# The interface between a minibinder and the OCT domain of Obg

The surface covered by the binder was an acidic stretch of strands and loops, where exposed nonpolar side chains lay among aspartates. It belonged to the OCT domain of the GTPase Obg from Chloroflexus aurantiacus, and the binder was a helical miniprotein of 85 residues. All structures and effects described here came from computational predictions, and none was measured.

Target sequence: LPEVDENAFTIEREGEAFRVRGIKIERLIAMSNLDQDEALDRIQRVLEASGINEALIAAGVQDGDLVRIGRAELVWDD

Starting binder sequence: MSEKKKSLILEYIREAIRAFSKKLKEEKGLSPKERLRIKRRFKRRLKEVVKELKKMPEEELEALLKSGKYEEEIEKIIEEVMEEN

A model of the two together, with the target as the first chain:
Amino acid sequence: LPEVDENAFTIEREGEAFRVRGIKIERLIAMSNLDQDEALDRIQRVLEASGINEALIAAGVQDGDLVRIGRAELVWDD
Amino acid sequence: MSEKKKSLILEYIREAIRAFSKKLKEEKGLSPKERLRIKRRFKRRLKEVVKELKKMPEEELEALLKSGKYEEEIEKIIEEVMEEN
Repeated sequence: LPEVDENAFTIEREGEAFRVRGIKIERLIAMSNLDQDEALDRIQRVLEASGINEALIAAGVQDGDLVRIGRAELVWDD
Repeated sequence: MSEKKKSLILEYIREAIRAFSKKLKEEKGLSPKERLRIKRRFKRRLKEVVKELKKMPEEELEALLKSGKYEEEIEKIIEEVMEEN
């Protein structure tokens, strides 16, 4: 069977927003209750640890831009 | 919470973050330490405001955004955060 890198991700522009795709991060989003602060904190830590935050910065993300991951819409700051 | 209300809160957050970022960049005389402190206060204050927006009836929130009154609220939040106390 082909080996799948669950840690791989891509970033694409969706209008003025950024769309992040990846098996691991999308699964985390799907399993999370986004109304909980603790879930949002965990997601932020994973985005940092996975290098997605660095990639978004390299792609030109600015404060106030939307970042879409699965069903989540997050607002970039810092 | 409805999808519409979530979208309205998201719009408020976006505008608040953009206005704050612009104001902070315009302040040329702040040290890196002062900038960090102000950013931390803004994030804390915004989190409090979002909790209040979640309690607000959807009709009221929609009127707040359509009327433009949220801009005045955001300006007050930013002024409060920029003050050192």

Each variant made a single change to the current lead, the best design up to that point, and was compared with it. Changes always refer to the binder.

## Helix 1 and the target's strands

The first change, I13V, shortened an isoleucine in the binder's helix 1 that rested against the target's Val75. The predicted outcome was no real change in binding. Valine still reached Val75, which suggested that the extra carbon of isoleucine contributed little. The starting design remained the lead.

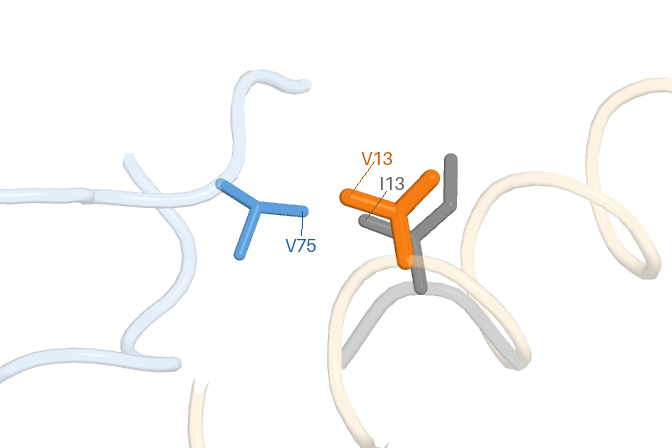
The I13V change beside Val75, with the old side chain in gray, the new one in orange and the target's residues in blue. Here and below, any dashes link polar atoms that lie close in one sampled model; the description keeps to bonds found in a majority of the models.

L10Y replaced a leucine in the same helix that lay against the target's Leu66, Glu73 and Val75. There was reason to expect much weaker binding, and the change was discarded. The variant could not be placed reliably on the target, so its contacts were unknown. A rigid aromatic ring may have been too bulky to lie against these strands.

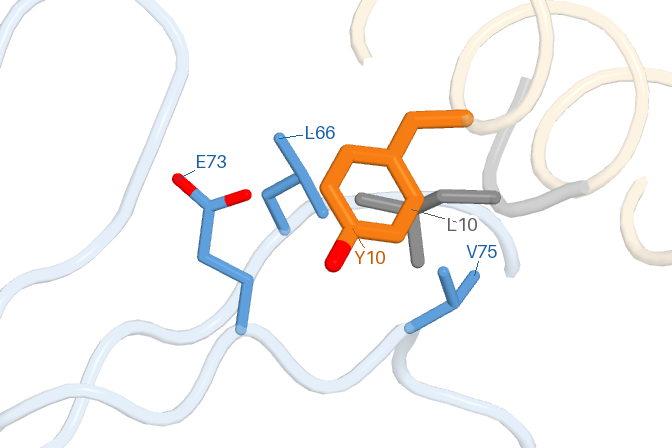
The L10Y change with the target's Leu66, Glu73 and Val75.

I13E put an acidic side chain in place of the isoleucine touching the target's Val75. Next to the starting design, this variant was predicted to bind better, and it became the current lead. Glu13 only grazed Val75, and the contacts did not explain the gain. Together with the valine result, it implied that a large hydrophobic group was unnecessary here.

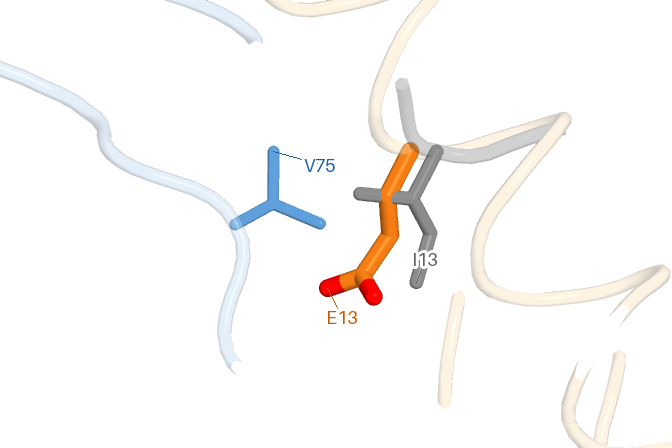
The I13E change beside the target's Val75.

I17T introduced a smaller, polar residue where the binder's Ile17 met the target's Asp63, Val75 and Asp77. In the model, the change left affinity about the same, and it was not kept. Threonine retained Asp63 and Val75 and exchanged Asp77 for Gly64, while the binder's Arg18 lost its own contact with Gly64. These gains and losses may have roughly cancelled.

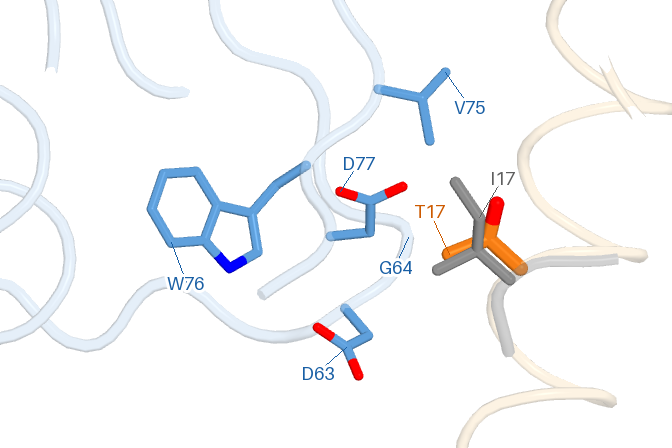
The I17T change among the target's Asp63, Gly64, Val75, Trp76 and Asp77.

L10Q placed an amide at the binder's position 10, where leucine in the current lead touched only the target's Glu73. The variant was predicted to be just as able to bind, and leucine stayed. Glutamine lay against Leu66, Glu73 and Val75 and hydrogen-bonded to both the backbone and side chain of Glu73, but the binder's Arg18 lost a salt bridge to the target's Asp65. That loss, or the cost of removing water from an amide, may have offset the new bonds.

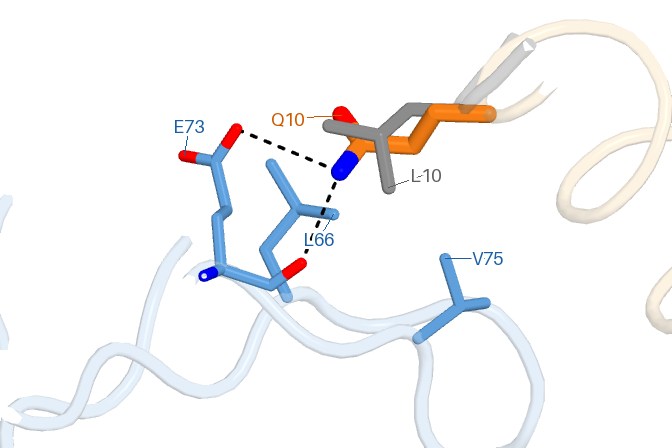
The L10Q change with the target's Leu66, Glu73 and Val75.

The binder was next altered by I17F, which enlarged the residue touching the target's Asp63, Val75 and Asp77. Its modelled grip was loosened, and the change was dropped. Phenylalanine kept Val75 and Asp77 but lost Asp63, and the binder's Arg18 parted from both Gly64 and Asp65. The ring probably took up too much room for this part of the helix to sit close.

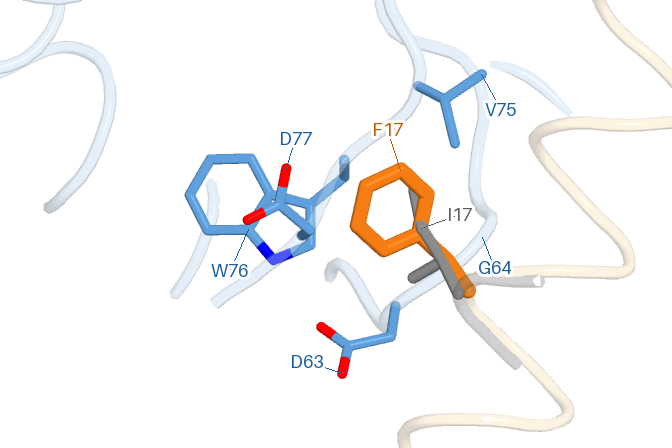
The I17F change among the target's Asp63, Gly64, Val75, Trp76 and Asp77.

R14Y exchanged a helix 1 arginine that hydrogen-bonded to the backbone of the target's Gly64 and lay across Leu66 and Val75. The predicted outcome was a large loss of binding, so arginine was retained. No dependable binding arrangement emerged. Arginine can cover nonpolar groups with its flexible stem while its charged tip donates hydrogen bonds, a combination that tyrosine probably could not reproduce here.

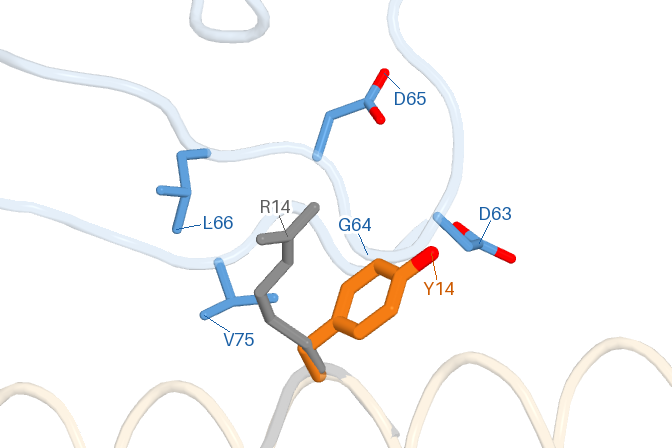
The R14Y variant laid onto the earlier design's pose, with the target's Asp63, Gly64, Asp65, Leu66 and Val75.

L10G removed the binder side chain that touched the target's Glu73. The calculations gave reason to expect far weaker binding, and the lead was unchanged. The position of this variant on the target was uncertain. Glycine offers no side chain for packing and tends to destabilize helices, and either effect could have been responsible.

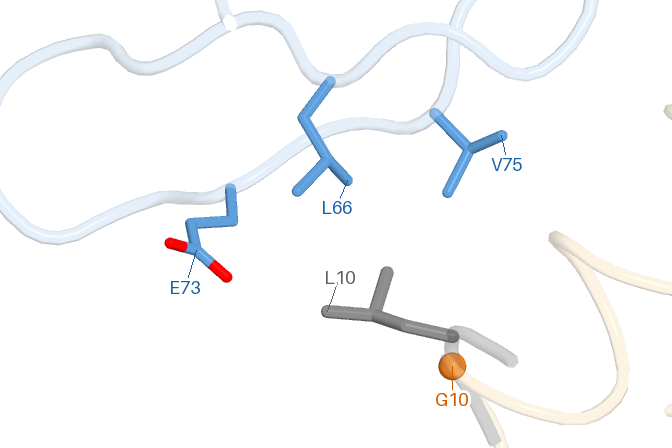
The L10G change with the target's Leu66, Glu73 and Val75.

## Helix 2 and its surroundings

K47R exchanged one basic residue for another in the binder's helix 2, where Lys47 formed a salt bridge with Asp41 in a helix of the target. Compared with the current lead, the variant bound better in the model, and it was carried forward with I13E. Arginine formed the same salt bridge. Its broad guanidinium group may have met the carboxylate with better geometry, although the contacts alone did not establish this.

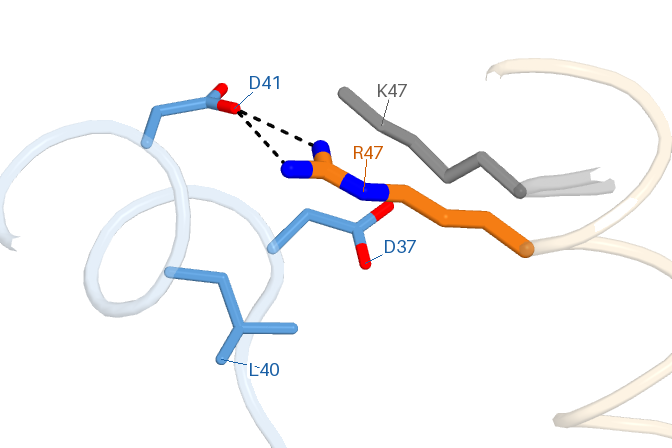
The K47R change with the target's Asp37, Leu40 and Asp41.

K39N shortened and neutralized a helix 2 lysine that formed a salt bridge with the target's terminal Asp78. The change was predicted to compromise affinity and was not adopted. Asparagine hydrogen-bonded to the backbone of Asp78 instead, apparently an incomplete substitute for pairing opposite charges.

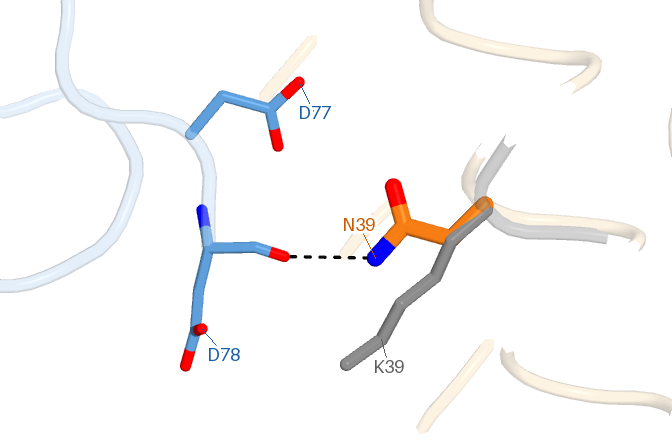
The K39N change beside the target's Asp77 and Asp78.

L10G was then tried in the lead carrying Arg47, where the binder's Leu10 contacted the target's Leu66 and Glu73. The variant was computed to be much less able to bind and was set aside. Once again it found no well-defined position on the target. With glutamine tolerated and tyrosine not, the site appeared to need a flexible side chain of medium size.

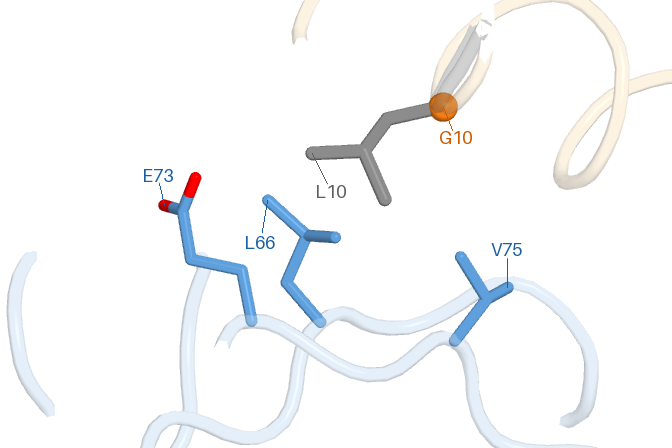
The L10G variant laid onto the earlier design's pose, with the target's Leu66, Glu73 and Val75.

K39E reversed the charge of the binder's lysine paired with the target's Asp78. The predicted grip was greatly loosened, and lysine stayed. Glutamate made no lasting contact with the target. The order of lysine, then asparagine, then glutamate was consistent with attraction giving way to repulsion at the acidic end of the target chain.

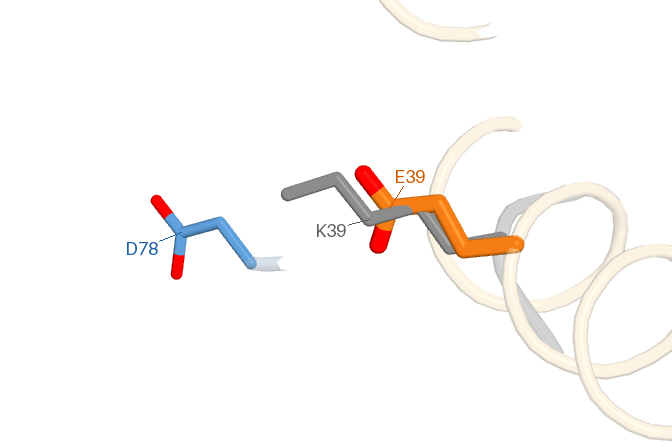
The K39E change beside the target's Asp78.

One turn along helix 2, K43S shortened a lysine that only brushed the target's Asp77 and Asp78. The computed outcome was a large loss of binding, and the change was rejected. The model could not settle on a placement for the variant. Such light contacts did little to explain the loss, but the lysine's charge may have attracted the aspartates from a distance.

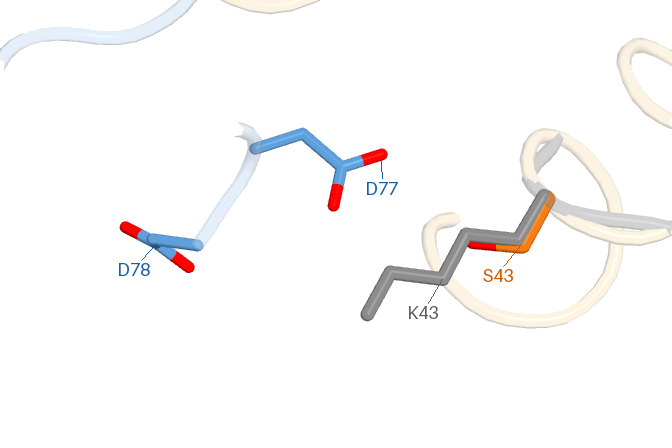
The K43S variant laid onto the earlier design's pose, with the target's Asp77 and Asp78.

K43F put a large nonpolar ring in place of the same lysine at the fringe of the target's Asp77 and Asp78. Binding was expected to be much weaker, so Lys43 remained. This complex, too, was poorly defined. Since a small polar residue and a bulky hydrophobic one fared alike, the missing positive charge was the simplest shared explanation.

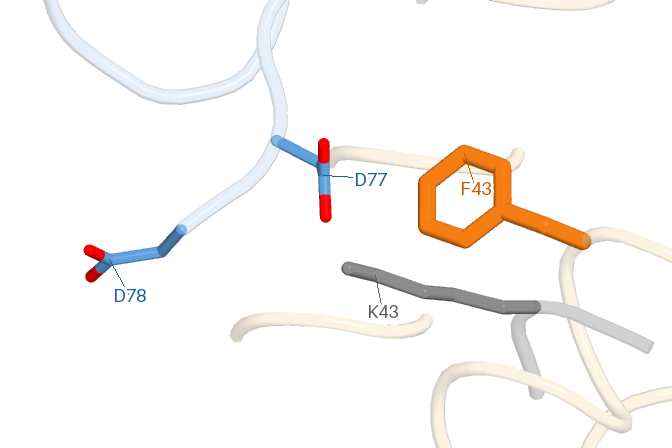
The K43F change beside the target's Asp77 and Asp78.

F42W enlarged a helix 2 phenylalanine that had no persistent contact with the target. Next to the current lead, the variant was predicted to bind better, and it became the new lead, keeping Glu13 and Arg47. Tryptophan formed a hydrogen bond with the target's Asp77. Its indole NH supplies a donor that phenylalanine lacks, which probably let an aromatic position engage the acidic loop.

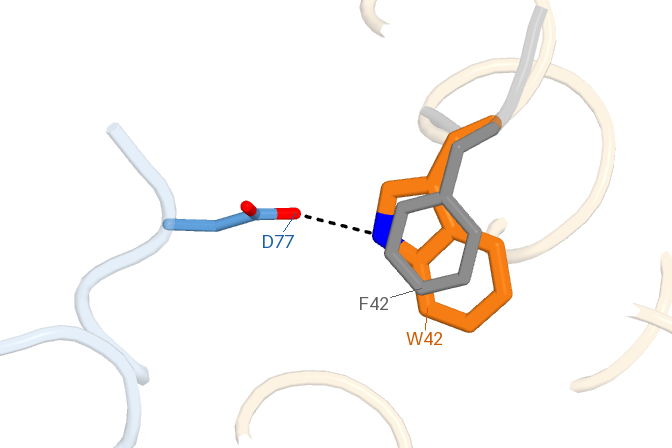
The F42W change beside the target's Asp77.

K43S was revisited with Trp42 present, where the binder's Lys43 now lay against the target's Asp77 and hydrogen-bonded to the backbone of Asp77 and Asp78. The change compromised modelled affinity and was not kept. Serine held no stable contact, presumably lacking both the reach and the charge. The penalty was smaller than before, perhaps because Trp42 gave the binder another hold on this loop.

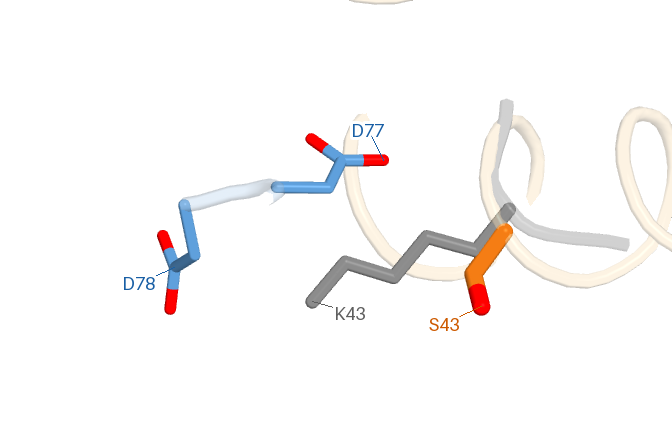
The K43S change beside the target's Asp77 and Asp78.

## The regions around the target's Gly64 and Asp35

R18F replaced a helix 1 arginine that rested on the target's Gly64. The variant was predicted to be far less able to bind, and arginine stayed. Phenylalanine did not maintain contact with the target, and the binder's Arg14 lost its contact with Leu66. Flanked by Asp63 and Asp65, Gly64 probably suited a cationic neighbour better than a nonpolar ring.

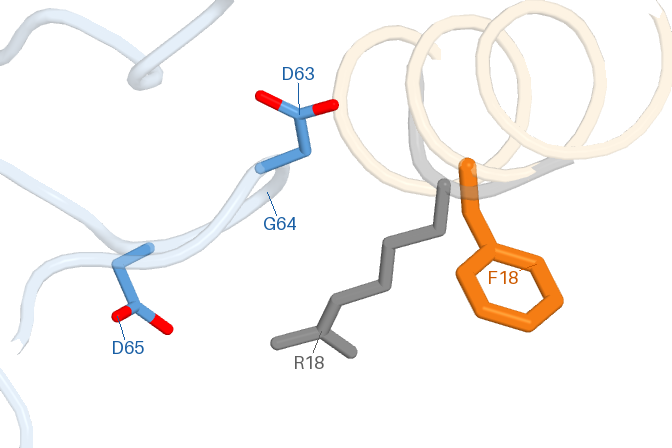
The R18F change with the target's Asp63, Gly64 and Asp65.

Farther along helix 2, the binder was altered by K54N, at a lysine that formed a salt bridge with Asp35 in a target loop. Its computed grip was loosened, and the change was discarded. The shorter, neutral asparagine made no sustained contact, suggesting that this charge pair contributed even though it lay apart from the strands.

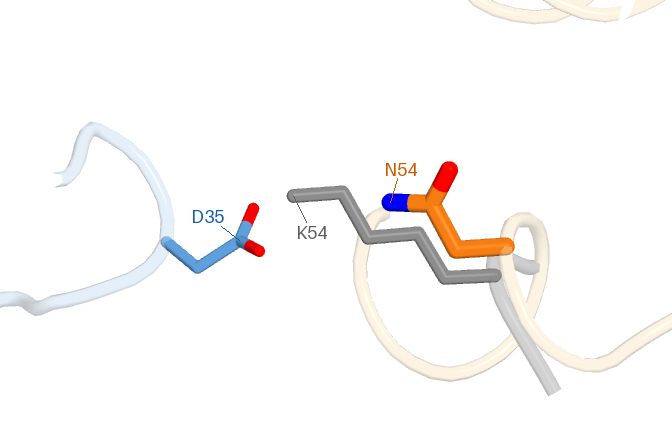
The K54N change beside the target's Asp35.

I17V trimmed a carbon from the binder's isoleucine that touched the target's Asp63, Val75 and Asp77. The predicted outcome was a gain in binding, and the variant became the lead. Valine kept those contacts and added Gly64, which the binder's Arg18 ceased to touch. A compact hydrophobic residue seemed to fit best: phenylalanine was probably too large, while threonine had a similar shape but a less nonpolar surface and missed Asp77.

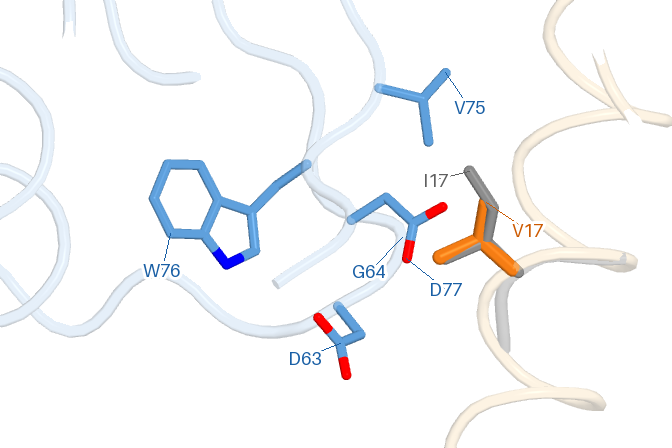
The I17V change among the target's Asp63, Gly64, Val75, Trp76 and Asp77.

## The resulting interface

The best design overall combined I13E, I17V, F42W and K47R. It was predicted to bind far better than the starting design, and its interface was modelled with confidence.

Final binder sequence: MSEKKKSLILEYEREAVRAFSKKLKEEKGLSPKERLRIKRRWKRRLREVVKELKKMPEEELEALLKSGKYEEEIEKIIEEVMEEN

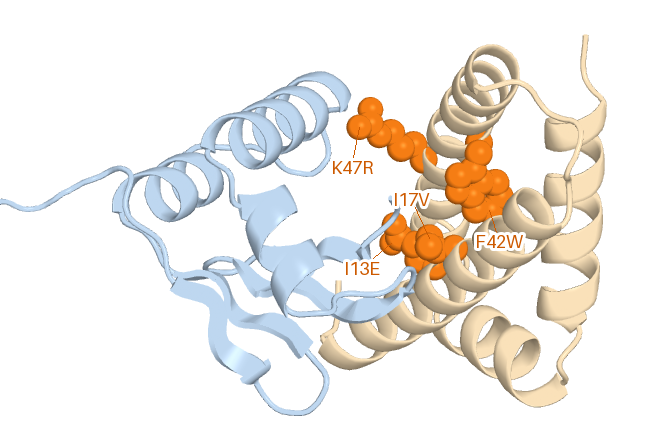
The whole final complex, with the target in pale blue, the binder in pale orange and the side chains that differ from the start as orange spheres.

On helix 1, the predictions favored close, uncrowded packing against the target's strands. Binder position 10, beside Glu73, suited a medium-sized leucine or glutamine, and position 13, beside Val75, did best with glutamate for reasons that remained unclear. Arg14 linked the Gly64 backbone with Leu66 and Val75, while position 17 preferred a small, nonpolar valine. Ser21 hydrogen-bonded to Asp63 but was never varied.

On helix 2, the predictions favored positive charges and hydrogen-bond donors facing the target's aspartates. Trp42 bonded to Asp77, Arg47 paired with Asp41 and lay against Leu40, Lys54 paired with Asp35, and the untested Lys51 paired with Asp37. Lys39 and Lys43, like Arg18 on helix 1, were not among the final model's contacts, yet every replacement tried for them had lowered predicted binding.

The models therefore favored keeping these basic residues, and avoiding an acid at position 39, glycine at position 10, and the aromatic rings tried at positions 10, 14, 17, 18 and 43. The one aromatic substitution they rewarded, tryptophan at position 42, offered a hydrogen bond to this acidic surface.